The site on Nob1, an archaeal endoribonuclease, poses a problem of mixed chemistry. Leucine, isoleucine and tyrosine side chains lie among charged residues, amides and loop backbone, so a binder has to cover greasy surface while satisfying the polar groups beside it. All binding outcomes and structures here come from computation, and none from measurement.

The target sequence: MMMQCSAVERLVLDSSALIEGFVPPANYEIYIPPGVAEEVRDKSLDFTLLKIVSPSRYNTKLAVKAAKETGDFPSLSNVDIEVIALAIQLNAKIVTDDYAIQNVASHLGLDFEGVHQEKIKEKRKWKWRCTSCGRYFNHYYEQCPVCGGELKRVKSSGKKL

The starting design, a 73-residue minibinder: NSKLSKEEVKEIAKELREIYKEYKELHKKGLATYLEYDNAIMQYNDIVPKSESDELGMVMFEVMKKGRKLFRQ

Predicted starting complex, target first:
């Protein structure tokens, strides 16, 4: 795997996303803040693929400010703030079904997605997967743009057009 | 190494902004990808948060946000 030549996509998960067993595409790094790690400590989860990273004070203050600006701060726990702050810090996508987290992420210009699978009903589904690094693409490439491996067509979930 | 000198903060802030300016020009020429930009910026993603510098935190967020807008995908 030739990942040294390209960026790896980064995800930050909240506690419920992690417990619900969100399965990322290959080639993603999964991060959680300490508060999420504490909330899921007693679950039967494999932590060897998770990176626990504390958000900085600056990014925590930025997350709080953003949450107050959207009006969502009263509905967000300290752990939810850690999730948002860590996503700011890592330039990461947030995986969550929590509307308040999503609203703050949108305000900050961060990407997010929900945990549930039914959102995939559009033509913009993944169509290709690299057989070497496992990354998904919406477009065919003769060689994987990340690692140079061969792409194979994959069947998308959600067959309706 | 939680503290950086004023000179170190200023130098890193300048380097981060220069990376963005370079990649903006490369992008105009079709010579850069978002992945290359992200790799360049993320060289600082250990020292910046550990420094607890408000200035560097602000600059890092700025160049990350500008990069996402520049490379829109």
């Amino acid at each position: 795997m030739m990942m040294q030549c390209s960026a790896v996509e980064r995800l930050v998960l909240d506690s419920s996303a992690l417990i619900e067993g969100f399965v990322p595409p290959a080639n993603y790094e999964i991060y959680i803040p300490p508060g999420v790690a504490e909330e899921v400590r007693d679950k039967s989860l494999d932590f060897t693929l998770l990176k626990i990273v504390s958000p900085s004070r600056y990014n925590t203050k930025l997350a709080v400010k953003a949450a107050k600006e959207t009006g969502d701060f009263p509905s967000l726990s300290n752990v939810d703030i850690e999730v948002i702050a860590l996503a700011i810090q890592l330039n990461a996508k947030i995986v969550t079904d929590d509307y308040a987290i999503q609203n703050v992420a949108s305000h900050l210009g961060l990407d997010f997605e929900g945990v549930h699978q039914e959102k995939i009903k559009e033509k913009r589904k993944w169509k290709w997967r690299c057989t070497s690094c496992g990354r998904y693409f919406n477009h065919y490439y003769e060689q994987c743009p990340v690692c140079g491996g061969e792409l194979k067509r994959v069947k998308s979930s959600g067959k309706k057009l | 190494n939680s503290k950086l000198s004023k000179e170190e903060v200023k130098e890193i802030a300048k380097e981060l902004r220069e990376i963005y300016k370079e990649y903006k020009e490369l992008h105009k020429k079709g010579l850069a990808t978002y992945l290359e930009y992200d790799n360049a910026i993320m060289q600082y993603n250990d020292i910046v948060p550990k420094s607890e510098s408000d200035e560097l935190g602000m600059v890092m967020f700025e160049v990350m946000k500008k990069g996402r807008k520049l490379f829109r995908q």

The binder meets the target mainly through helices 2 and 3. Swaps always refer to binder residues, and each trial is compared with the working design, the best one so far.

Trial 1 makes M42L and R68V, and predicted binding is far weaker. M42 in helix 2 had rested against target R10, while R68 in helix 3 hydrogen-bonded to target N91 and the G109 backbone. The variant has no reliable placement. Valine cannot make those bonds, but either swap could be responsible.

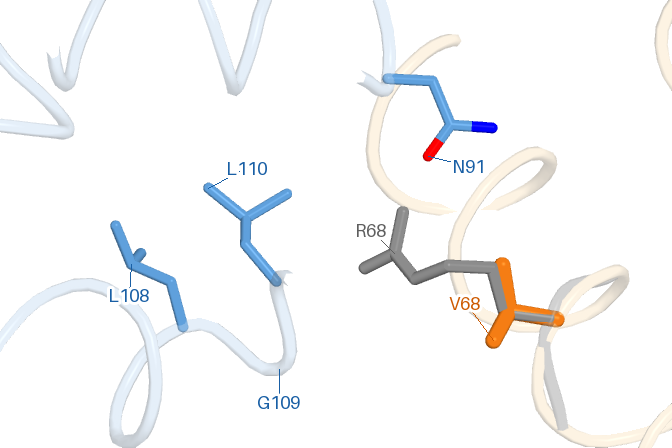
R68V overlaid on the earlier pose near target N91, L108, G109 and L110, with the old side chain gray, the new one orange and the target blue. Dashes in these pictures mark polar contacts in a single prediction; the text follows the consensus of the predictions, so the two can differ.

Trial 2, G57L, is predicted to be severely damaging. This helix 3 glycine only grazes target Y58, and with leucine the complex becomes uncertain. There is probably too little room for a large branched side chain.

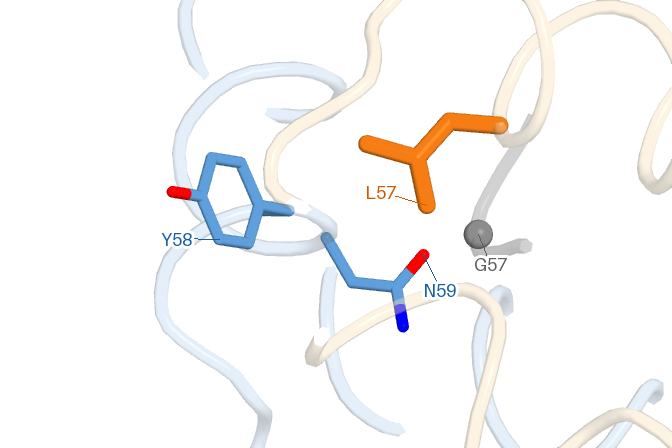
G57L beside target Y58 and N59.

Trial 3 pairs Y34D with N45S, both in helix 2, and is computed to be highly unfavorable. Y34 had hydrogen-bonded to target N91, and N45 had brushed target Q89 and L90. No dependable pose emerges. Aspartate may be too short to replace the tyrosine hydroxyl, though the swaps are not separated.

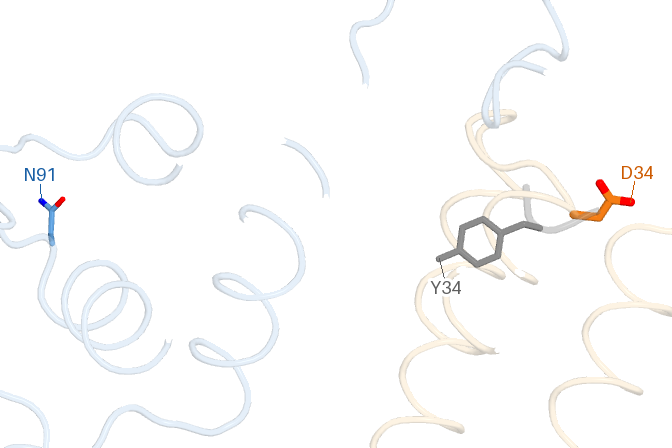
Y34D near target N91.

Trial 4, M64F in helix 3, is predicted to be advantageous. Both side chains lie against target N91, so the contacts alone do not explain the gain. A flat, rigid ring may cover that surface better than flexible methionine. F64 joins the working design.

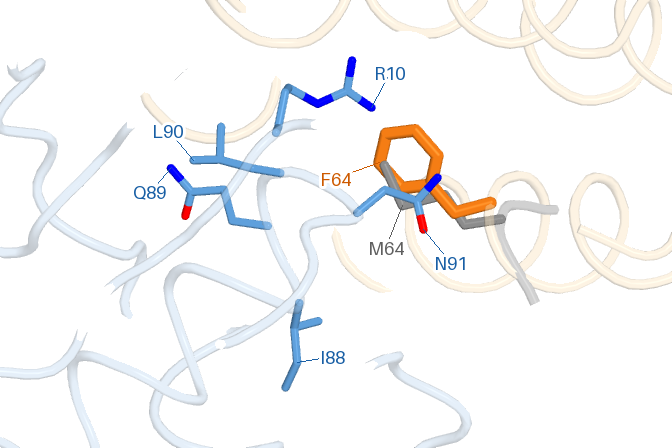
M64F among target R10, I88, Q89, L90 and N91.

Trial 5 is N45I, which is predicted to be neutral. Isoleucine turns a glancing contact into packing against target L90, and binder R72 gains a salt bridge to target D111. Neither brings a net benefit, and N45 stays.

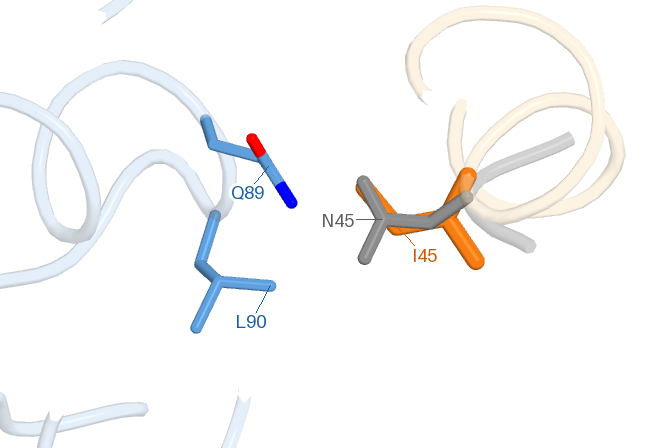
N45I next to target Q89 and L90.

With D54N and F61E in trial 6, predicted binding is much weaker. In helix 3, D54 had formed salt bridges with target R57 and K61 and leaned on target Y58, while F61 covered target L62 and I88. The variant cannot be placed with confidence. It both removes a complementary charge and puts a carboxylate against hydrocarbon, and either could be costly.

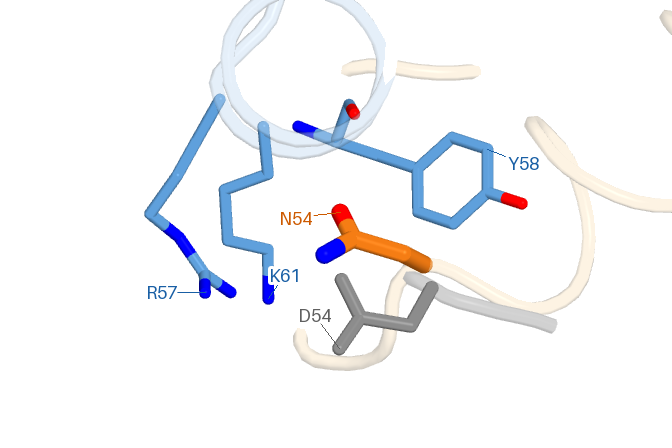
D54N superimposed on the earlier pose, with target R57, Y58 and K61.

Trial 7 makes F61N alone and is predicted to be strongly deleterious. The ring over target L62 and I88 is gone, and so is any trustworthy pose. This patch appears to need a large nonpolar partner, which suggests that F61E could have accounted for the previous loss by itself.

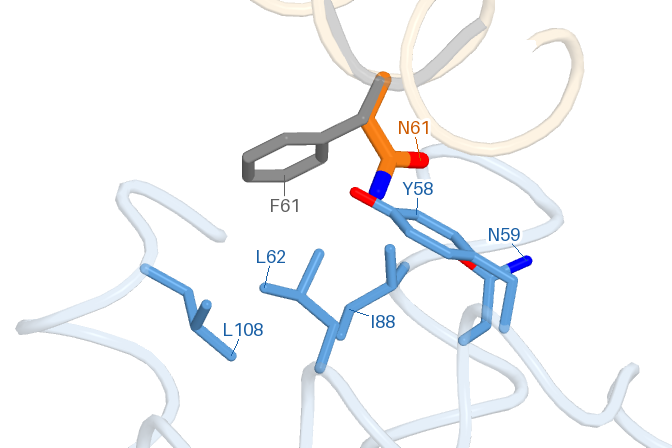
F61N on the earlier pose, facing target Y58, N59, L62, I88 and L108.

Trial 8 combines N45I with F64Q and is computed to be very unfavorable. The variant has no convincing placement. Since N45I alone was tolerated, the likely cause is the loss of the ring against target N91. Although that neighbor is polar, position 64 seems to prefer nonpolar bulk to another amide.

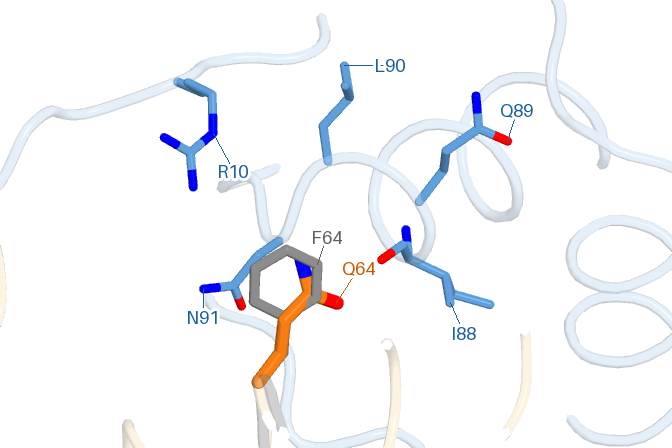
F64Q laid over the earlier pose, near target R10, I88, Q89, L90 and N91.

Trial 9 brings I19K, P49Y, G57A and M58K, and predicted binding is stronger. In helix 2, P49 had touched target Q89; tyrosine keeps that contact, reaches target S56 and hydrogen-bonds to target N59. A57 settles against target Y58, apparently small enough to fit where leucine did not. Binder K58 lies on the same ring, as methionine did, and position 19 in helix 1 has no lasting target contact either way.

Elsewhere, binder N45 gains a hydrogen bond to the target Q89 backbone and R72 a salt bridge to target D111. Binder E52 loses its bond to the target R57 backbone, and D54 its bridge to target K61. No single swap can claim the gain, and all four are carried forward.

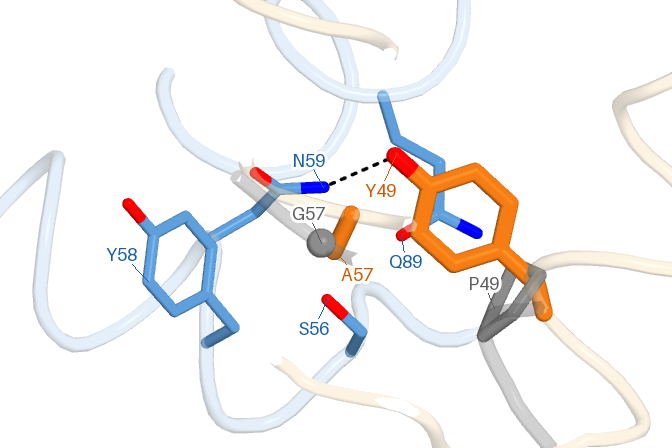
P49Y and G57A with target S56, Y58, N59 and Q89.

In trial 10, D54F is predicted to be highly damaging. Aspartate had rested on target Y58, and phenylalanine touches both that residue and target R57, so the contacts offer no clear explanation. One possibility is that an acid suits the positive surroundings of target R57 and K61 even without a steady salt bridge.

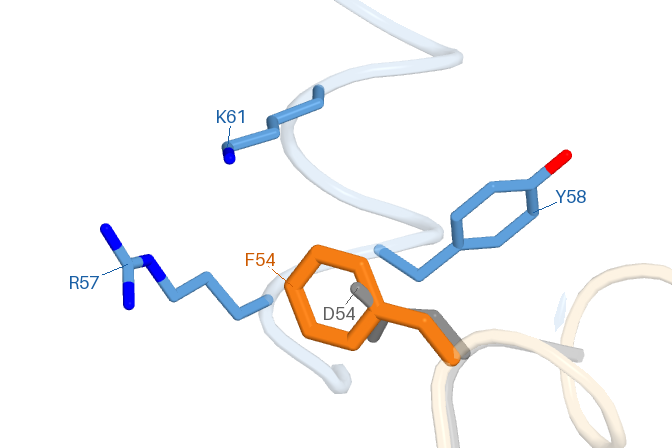
D54F beside target R57, Y58 and K61.

Trial 11, F61W with R72N, is predicted to be beneficial. Tryptophan keeps phenylalanine's contacts with target L62, I88 and L108 and extends to L110. In the binder's terminal loop, N72 gives up the salt bridge to target D111. Broader hydrophobic coverage is the plausible source of the gain, though it is not isolated. Both swaps enter the working design.

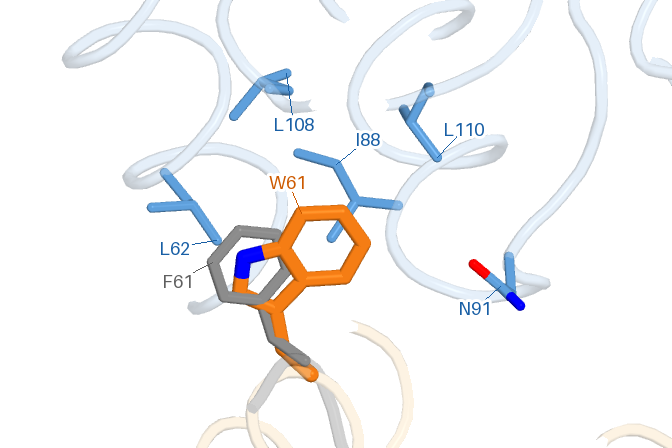
F61W among target L62, I88, N91, L108 and L110.

L35Y, in trial 12, is predicted to be tolerated, with essentially no change. Leucine in helix 2 had touched target A7, whereas tyrosine finds no steady partner, and binder D54 regains a salt bridge to target R57. The A7 contact looks dispensable, but L35 is retained.

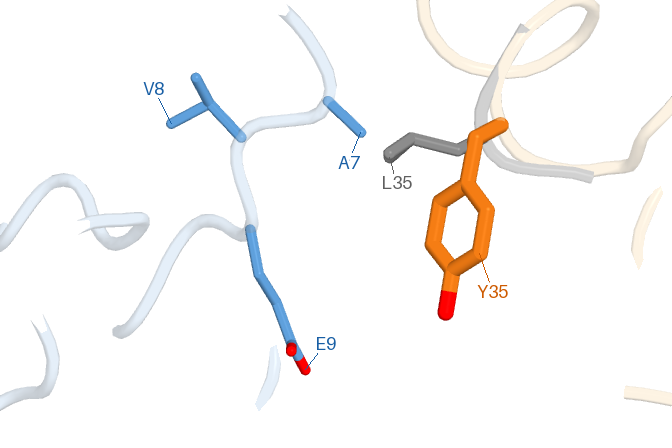
L35Y near target A7, V8 and E9.

For trial 13, D38F and A57P, predicted binding is far weaker, and the pose is unresolved. D38 in helix 2 had made a salt bridge with target R10 and a hydrogen bond with target N91, neither of which phenylalanine can supply. Proline may also distort helix 3 where alanine met target Y58. Either could explain the loss.

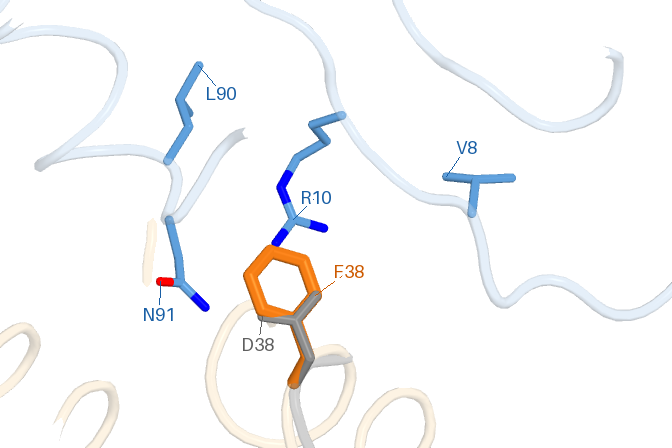
D38F overlaid on the earlier pose, with target V8, R10, L90 and N91.

Trial 14 makes L35E, D38N, K58Y and R68I, a set computed to be strongly unfavorable. No credible complex results. Binder L35 and K58 had contacted target A7 and Y58, respectively. The swaps also remove the charge facing target R10 and the arginine that bonded to target N91 and the L108 and G109 backbone. Those polar losses are suspects, but blame cannot be assigned.

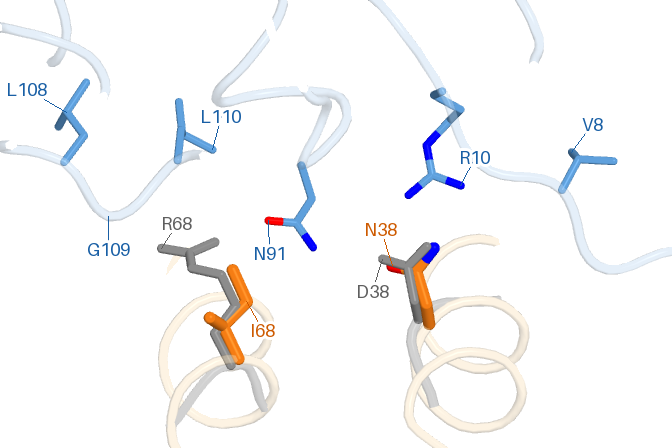
R68I and D38N on the earlier pose, near target V8, R10, N91, L108, G109 and L110.

Trial 15, Y49N with W61L, is predicted to be severely deleterious. N49 keeps target Q89 but loses S56 and the hydrogen bond to N59. L61 only skims target L62 and I88 and no longer reaches L108 or L110, while binder R68 loses its bond to the target L108 backbone. Both positions lose coverage, and at 61, being nonpolar may not be enough without size.

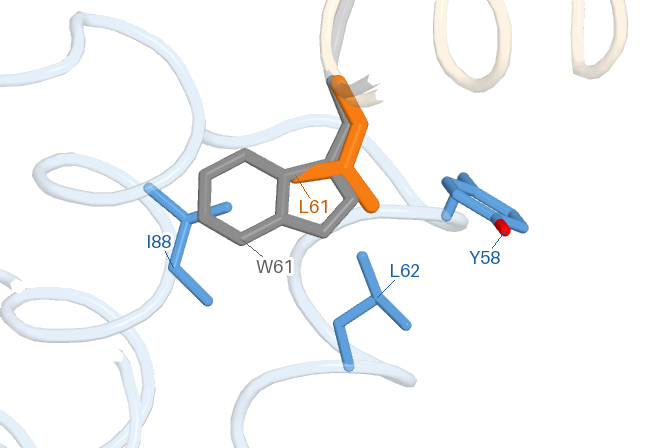
W61L with the old binder laid onto the new pose, beside target Y58, L62 and I88.

Trial 16 is R68Y, and predicted binding is weaker. Arginine's hydrogen bonds to target N91 and the L108 and G109 backbone give way to a faint touch on G109. Binder D54 picks up a salt bridge to target R57, evidently too little to compensate. A flexible side chain with several hydrogen-bond donors seems better suited to this loop.

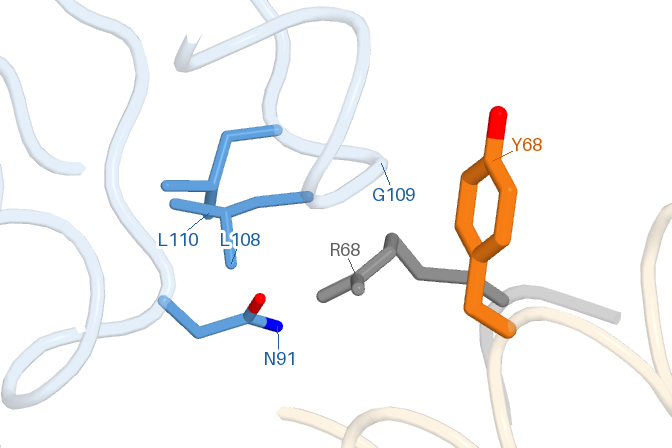
R68Y facing target N91, L108, G109 and L110.

The best design overall is the one from trial 11, carrying I19K, P49Y, G57A, M58K, F61W, M64F and R72N. Its modelled interface is confident, and its predicted binding is far stronger than that of the starting design.

Its sequence: NSKLSKEEVKEIAKELREKYKEYKELHKKGLATYLEYDNAIMQYNDIVYKSESDELAKVMWEVFKKGRKLFNQ

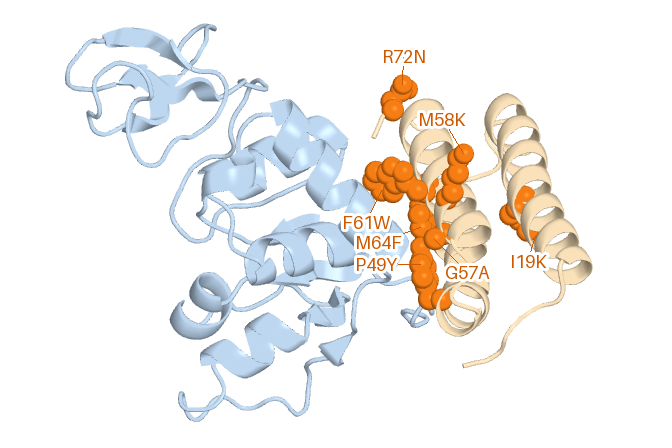
The whole final complex, with the target pale blue, the binder pale orange and side chains that differ from the start as orange spheres.

For this target, the predictions favor a large aromatic at binder position 61 over target L62, I88, L108 and L110, phenylalanine at 64 against target N91, and arginine at 68 to bond with N91 and the nearby backbone. Around target Y58, they favor aspartate at 54 and a small residue at 57. With less certainty, since these positions changed only in combination, they support Y49 toward target N59, Y34 toward target N91, and D38 and M42 against target R10.

Positions 35 and 45 allow some variation, and the salt bridge from 72 appears unnecessary. The predictions argue against polar or smaller residues at 61, glutamine at 64, bulk at 54 or 57, and trading away the hydrogen-bond donors at 68.